# Designing a minibinder for UDP-N-acetylbacillosamine N-acetyltransferase

The target, UDP-N-acetylbacillosamine N-acetyltransferase, is a bacterial enzyme that helps make a sugar used in protein glycosylation. The site considered here spans two helical stretches and their adjoining loops, where small and hydrophobic residues lie among polar and charged ones.

Target sequence: MKKKLLIIGAGGHGRVIADIALRMNKWEHIAFLDDNEAVKTSMGIEIIDKLASASKYIQDYDIFVGIGNNVMREKLQGQLEACEASIPVLVHPNAIVGKQVQLGAGTVVMAGVVINCCTNIGKGCIINTASTVDHDNAIGDYVHISPGAHLAGTVKCGRGTWIGIGSTISNNINISCNCTIGAGTVVIRDIESEGIYIGVPAVKMN

Starting binder, 80 residues in three helices: SESPSALARRMQAEAARLFRLARRRAVPGSPADEALAQDLFQAIIDADDILDLEDPEEKEREARALRRRVEALGERYRRQ

This is the structural model for those sequences.
Amino acid sequence: MKKKLLIIGAGGHGRVIADIALRMNKWEHIAFLDDNEAVKTSMGIEIIDKLASASKYIQDYDIFVGIGNNVMREKLQGQLEACEASIPVLVHPNAIVGKQVQLGAGTVVMAGVVINCCTNIGKGCIINTASTVDHDNAIGDYVHISPGAHLAGTVKCGRGTWIGIGSTISNNINISCNCTIGAGTVVIRDIESEGIYIGVPAVKMN
Amino acid sequence: SESPSALARRMQAEAARLFRLARRRAVPGSPADEALAQDLFQAIIDADDILDLEDPEEKEREARALRRRVEALGERYRRQ
Repeated sequence: MKKKLLIIGAGGHGRVIADIALRMNKWEHIAFLDDNEAVKTSMGIEIIDKLASASKYIQDYDIFVGIGNNVMREKLQGQLEACEASIPVLVHPNAIVGKQVQLGAGTVVMAGVVINCCTNIGKGCIINTASTVDHDNAIGDYVHISPGAHLAGTVKCGRGTWIGIGSTISNNINISCNCTIGAGTVVIRDIESEGIYIGVPAVKMN
Repeated sequence: SESPSALARRMQAEAARLFRLARRRAVPGSPADEALAQDLFQAIIDADDILDLEDPEEKEREARALRRRVEALGERYRRQ
């Protein structure tokens, strides 16, 4: 655990990451990297360098990728891991995390989230505001569970999948890798191939 | 023979290995050590960009250029 935190990306998601990190109160200093040279601060926190300069900070900083896009987040975290960067897990103090839950490096658990017991969540996941992940879930790497989404017990979700805002996933459902589940979608059957799924009940677009 | 994508991935892994070695013996504040580490990190980044290329001739050209660059960086590491 380093005394300083560096957040990759100073946009909207990065600001939420910074807010959570401030509330966790585990770091003496927080800074951003961002490529937008026109902006010097975000939430009053200094943007100290461009993204490609991250290697300069690996020795002294915990480094967290604050980018919402799953593919981009995976790429950036992979580069940092290859260089043995220290990548923390961020958990909002108001989240409730059950016993025997595993959270992979680079995952953030936001305010109002409930994760019930015996659930595994991979690396670099976004468990977004007020979502719920019930017991015995297996969530792959770089999954985004959007605000207000609800996963029932024993759900499996493949890497890279984006579960849309306000959607609902029934018990014992398996969702393949790299899917997009549209806002407000209700999934009551397995999703066996990547693609975009919408509706009540969910159907594949096209 | 090795595909351009396989070559780029292999060079990325080599750059990452060299980065970890260089970092372990780096003198804090040394401009030469900092430059080597940064150049190795840039090679890791560039490998991902090469893997995203759609044109096979461009990808091959860029992967071979990356190999030469990583080999030269390895020589810099060994001389320091």

All structures and binding effects described here, however plausible, are computed predictions rather than measurements.

Binder helix 1 lies against target Ser55, Ile58 and Ala82 through Glu84. Helix 2 meets the target around Ala52 and Ser55 and extends past Gln79 to Lys75. Each variant makes one replacement in the current lead, the best binder so far, and is compared with it.

## Helix 2 and its neighbouring helix

Q: What does Asp48Gly do in helix 2?

A: It is predicted to bind far worse. Binder Asp48 rests against target Lys75 and hydrogen-bonds to target Gln79, whereas the glycine variant cannot be placed reliably on the target. Losing the side chain probably removes these interactions, and glycine may also loosen the helix.

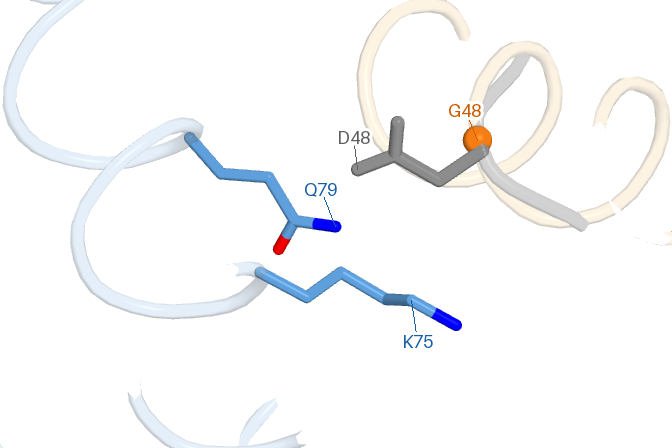
Asp48Gly laid onto the earlier design's pose, with the old side chain in gray, the new residue in orange and target Lys75 and Gln79 in blue. The close-ups each come from a single predicted structure, whose polar contacts are dashed; a bond that most other predictions lack is treated as absent in the text.

Q: How does Arg67Glu, in helix 3, fare?

A: Predicted affinity is about the same. Neither residue keeps in contact with the target, which may explain why the charge reversal is tolerated. The starting design remains the current lead.

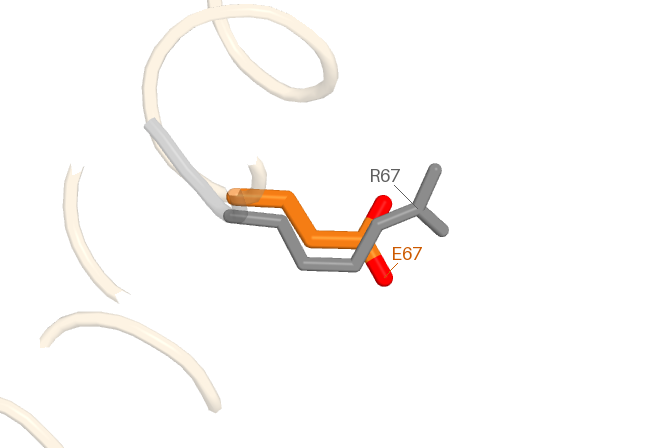
Arg67Glu, with no target residue close enough to draw.

Q: What follows from Ile45Leu in helix 2?

A: This replacement is predicted to impair binding severely. Isoleucine sits against target Ala52, but with leucine no convincing complex emerges. The two are hydrophobic isomers, so the position of the side-chain branch seems to matter here.

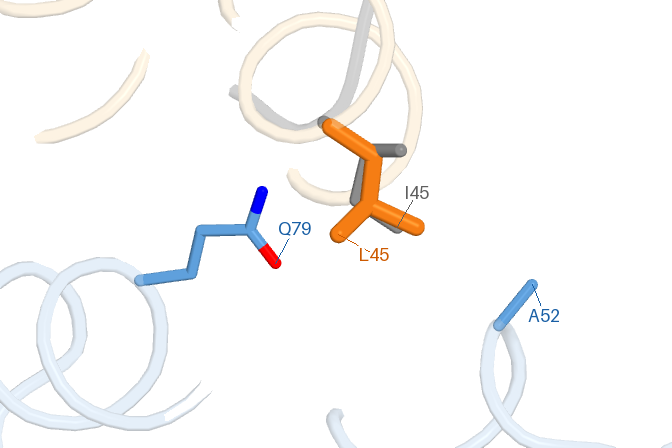
Ile45Leu beside target Ala52 and Gln79.

## The face of helix 1

Q: What happens with Arg23His?

A: The variant performs about as well in silico and is not kept. Arginine hydrogen-bonds to the backbone of target Cys83, while histidine bonds to target Gln59 instead. One polar contact may make up for the other.

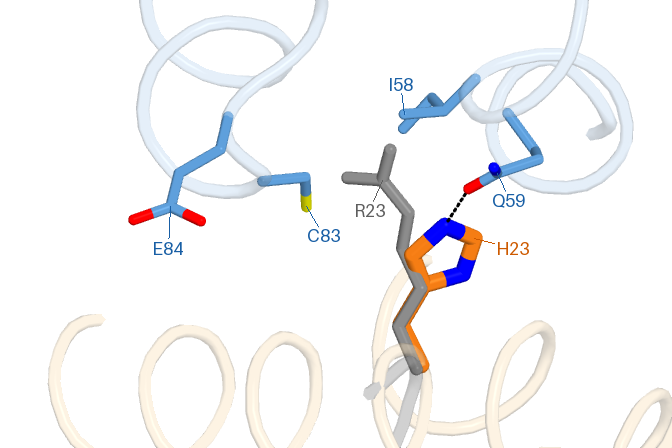
Arg23His with target Ile58, Gln59, Cys83 and Glu84.

Q: How does Phe19Leu compare with the current lead?

A: Its predicted affinity is much lower. The phenylalanine ring lies against target Ser55, Ile58 and Cys83, bridging both stretches of the site. With leucine the binder's placement becomes uncertain, perhaps because a smaller side chain cannot fill that space.

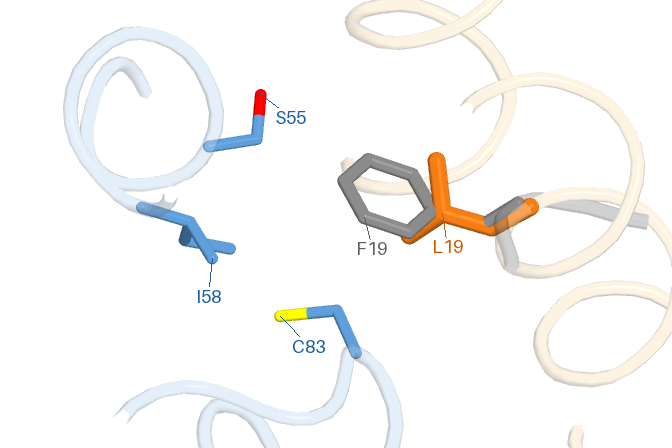
Phe19Leu among target Ser55, Ile58 and Cys83.

Q: What does Phe19Val do?

A: It is expected to reduce affinity sharply. Valine still touches target Cys83 but loses the ring's contacts with Ser55 and Ile58. It is probably too short to span the patch.

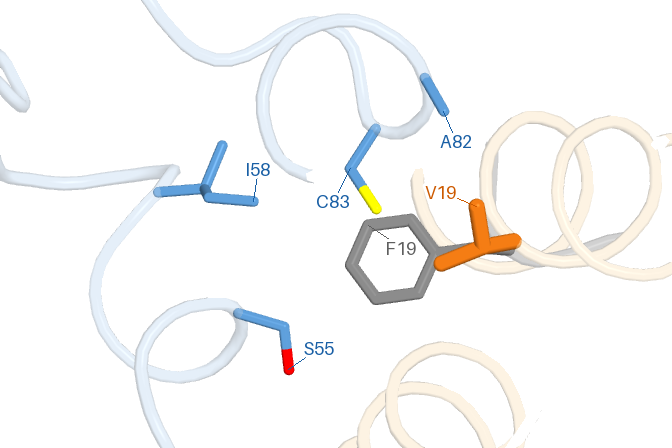
Phe19Val with target Ser55, Ile58, Ala82 and Cys83.

Q: What is the effect of Arg20Tyr?

A: The variant underperforms by a wide margin in silico. Arginine hydrogen-bonds to the backbone of target Ala82 and lies along target Glu84, forming a salt bridge with it. The tyrosine variant has no dependable binding arrangement, plausibly because a neutral, rigid ring cannot reproduce arginine's charge and flexible reach.

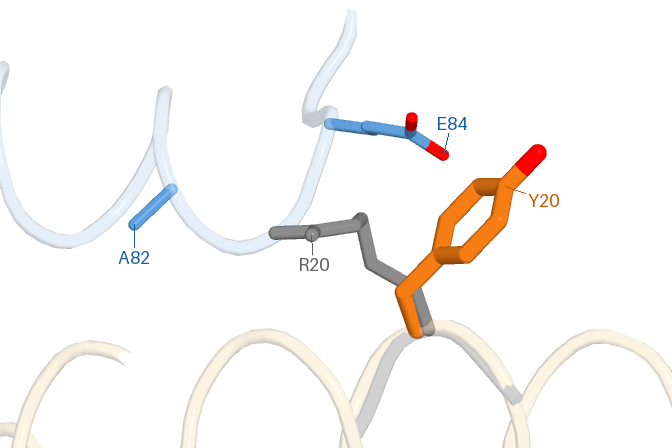
Arg20Tyr laid onto the earlier design's pose, near target Ala82 and Glu84.

Q: How does Arg23Phe fare?

A: It is predicted to bind worse. The hydrogen bond to the target's Cys83 backbone gives way to packing against Ile58 and Gln59. Since histidine is tolerated, this position may prefer a polar side chain to a wholly hydrophobic ring.

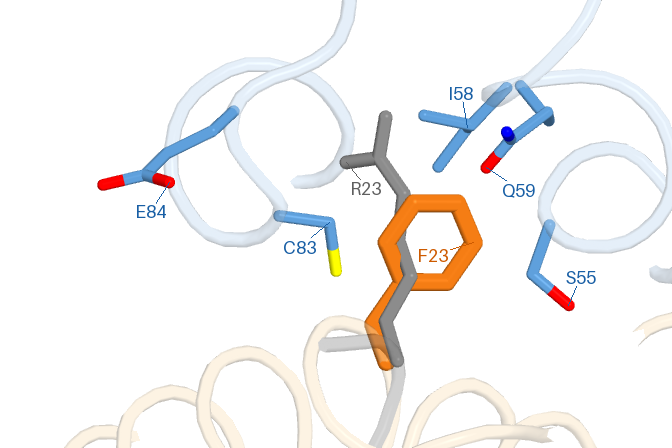
Arg23Phe with target Ser55, Ile58, Gln59, Cys83 and Glu84.

## Across helices 1 and 2

Q: What comes of Gln42Ile in helix 2?

A: Predicted affinity is lower. Glutamine only grazes target Ala52, while isoleucine settles against it. The closer contact does not explain the loss, and shows that added packing need not improve a prediction.

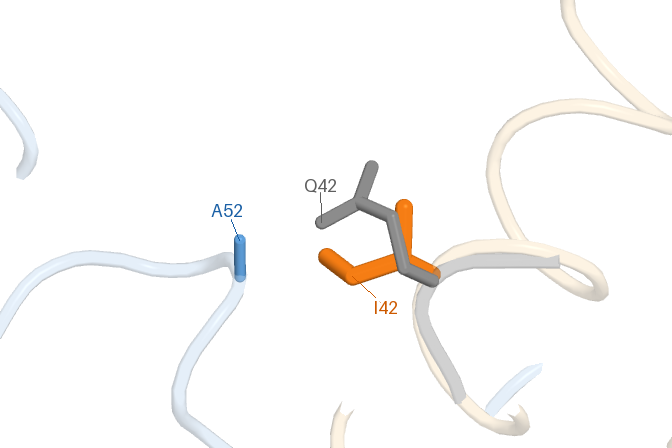
Gln42Ile beside target Ala52.

Q: What does Arg24Ala do in helix 1?

A: It leaves predicted binding essentially unchanged and is not adopted. Arginine just brushes target Glu84, and alanine has no lasting contact, so there seems to be little to lose in this design.

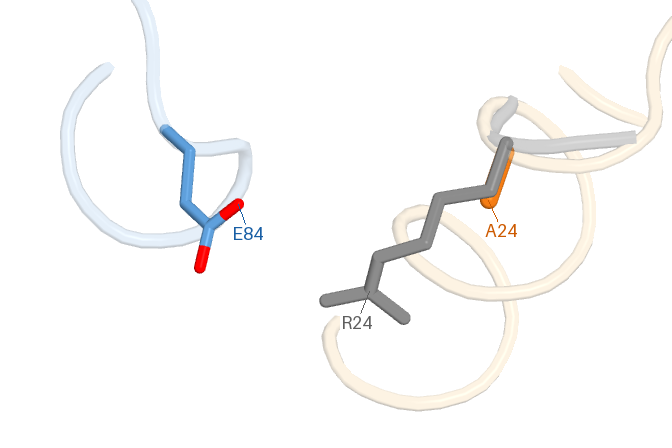
Arg24Ala near target Glu84.

Q: What happens with Phe19Met in helix 1?

A: The variant is predicted to bind much worse. Like valine, methionine keeps the contact with target Cys83 but loses Ser55 and Ile58. Together with the leucine result, this suggests that the patch needs a broad, flat ring as well as hydrophobic character.

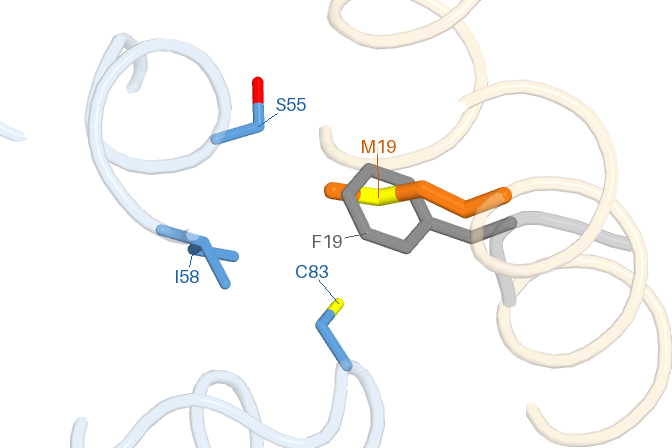
Phe19Met among target Ser55, Ile58 and Cys83.

Q: How does Ala37Phe, in helix 2, compare?

A: It roughly matches the current lead in silico and is not kept. Both side chains only skim target Ser55. Elsewhere, binder Arg23 gains a hydrogen bond to the backbone of target Glu84, without evident benefit.

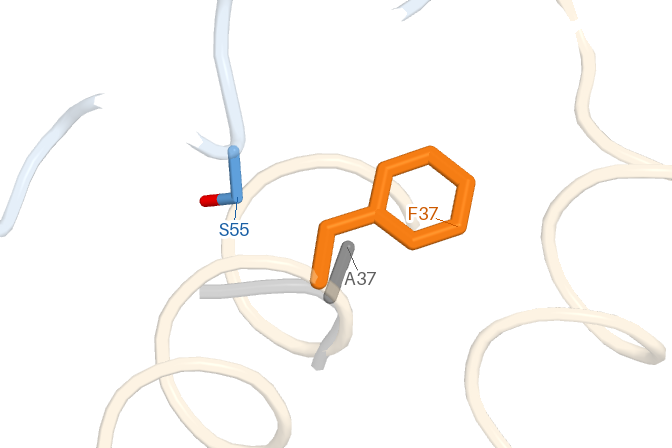
Ala37Phe beside target Ser55.

Q: What is the effect of Arg23Gln in helix 1?

A: It is predicted to improve binding, and this variant becomes the current lead. Glutamine gives up the bond to the target's Cys83 backbone and only lightly touches Ser55 and Gln59, so the contacts do not explain the gain. A compact, flexible polar residue may suit this spot, which would fit histidine being tolerated and phenylalanine disfavored.

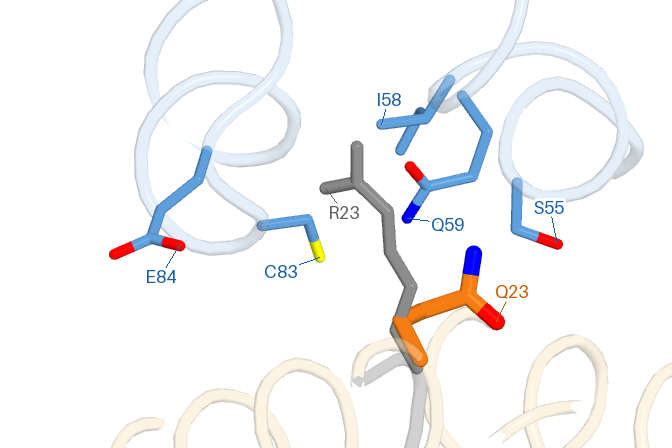
Arg23Gln with target Ser55, Ile58, Gln59, Cys83 and Glu84.

## Helix 2 and the surrounding framework

Q: With binder Gln23 in place, what does Asp48Gly do?

A: Predicted affinity is again far lower. Aspartate's contacts with target Lys75 and Gln79 are lost, and the complex has no well-defined arrangement. The gain at position 23 apparently cannot compensate.

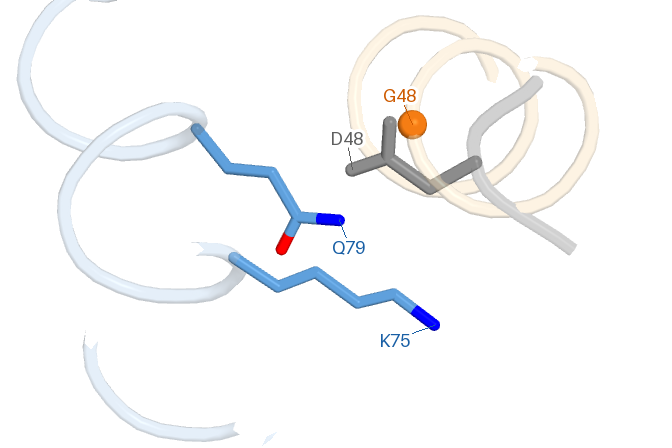
Asp48Gly with target Lys75 and Gln79.

Q: How does Ala37Leu fare in helix 2?

A: It is expected to enhance affinity, and it joins Arg23Gln in the current lead. Leucine, like alanine, makes only glancing contact with target Ser55, leaving the gain unexplained. It might support the binder's own packing in a way phenylalanine does not, although those two replacements are made in different leads.

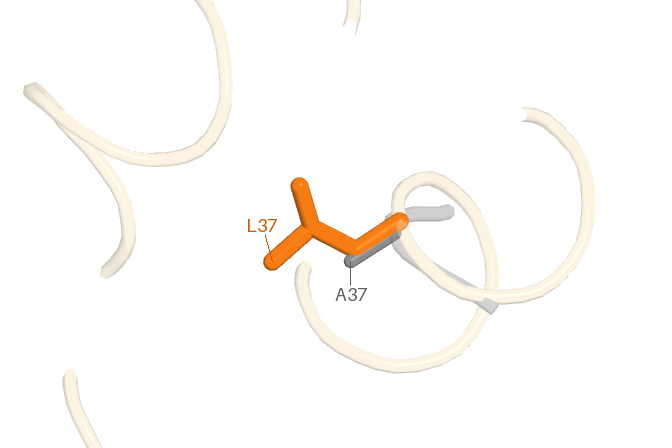
Ala37Leu, with no target residue close enough to draw.

Q: What follows from Ala6Asp, early in helix 1?

A: Binding is predicted to stay about the same, and the current lead stands. Neither residue engages the target steadily, so the added charge probably has little influence on the interface.

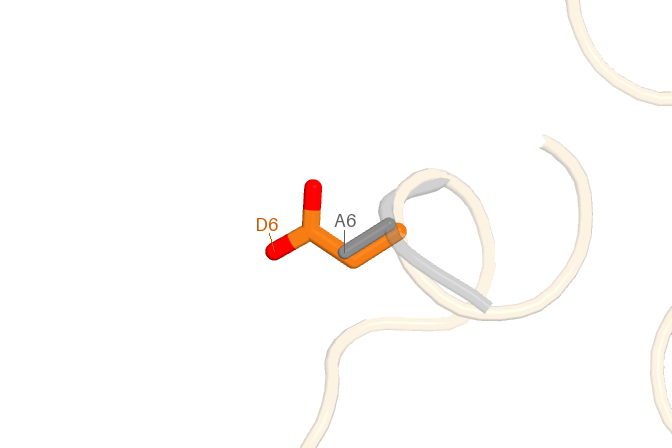
Ala6Asp, with no target residue near enough to show.

Q: What does Glu54Lys do in the loop after helix 2?

A: Expected affinity hardly changes, and the replacement is not kept. This position has no persistent target contact with either charge, which may be why both are tolerated.

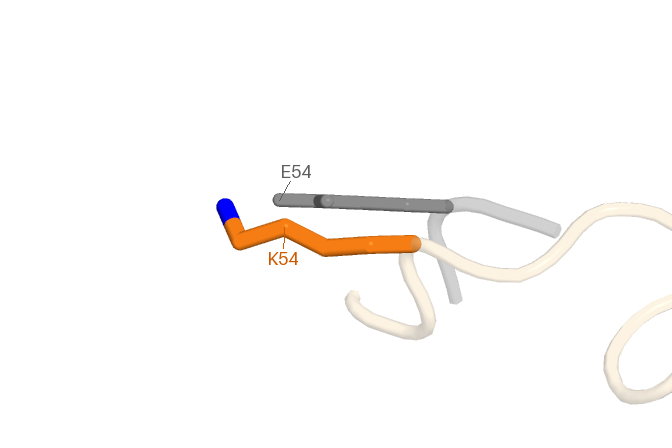
Glu54Lys, with no target residue close enough to draw.

Q: What happens with Gln12Glu in helix 1?

A: It underperforms in silico, so the current lead is retained. Neither side chain holds a contact with the target, so direct interactions offer no explanation. The new negative charge might act indirectly, on the helix or through longer-range electrostatics.

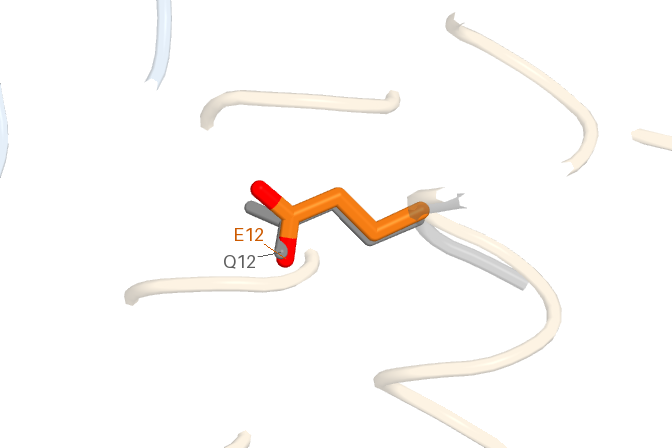
Gln12Glu, with no target residue near enough to show.

## The interface as a whole

The best design carries Arg23Gln and Ala37Leu and is predicted to bind better than the start.

Final sequence: SESPSALARRMQAEAARLFRLAQRRAVPGSPADEALLQDLFQAIIDADDILDLEDPEEKEREARALRRRVEALGERYRRQ

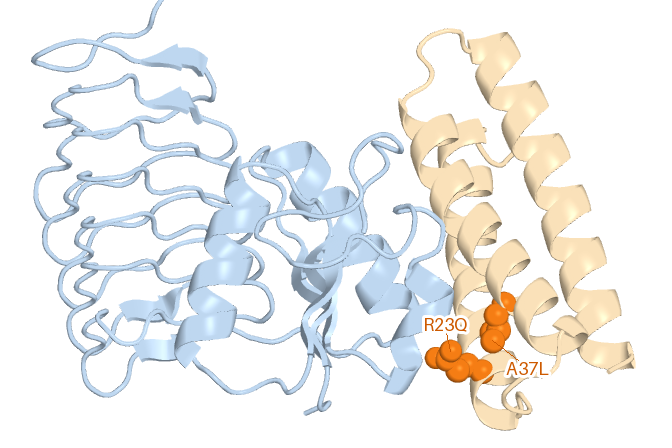
The whole final complex, with the target pale blue, the binder pale orange and the side chains that differ from the start as orange spheres.

This interface is modelled with confidence. In it, binder Gln23 rests against target Gln59, and binder Arg24 forms a salt bridge with target Glu84.

The predictions favor an aromatic ring at binder position 19, spanning target Ser55, Ile58 and Cys83, and arginine at 20 to engage target Ala82 and Glu84. On helix 2, they favor isoleucine at 45 against target Ala52 and aspartate at 48 beside target Lys75 and Gln79. At the margins, they prefer polar glutamine at binder position 23 and aliphatic leucine at 37.

Binder Ala16, Phe41 and Ile44 supply further packing, Gln38 hydrogen-bonds to target Ala52 and Ser55, and binder Asp52 pairs with target Lys75. No variant tests these positions, so their preferences remain open.

The predictions argue against non-aromatic substitutes for binder Phe19, tyrosine at 20, leucine at 45 and glycine at 48, and less strongly against phenylalanine at 23, isoleucine at 42 and glutamate at 12. Overall, they favor preserving the shape and charge of the main contact residues while refining the positions around them.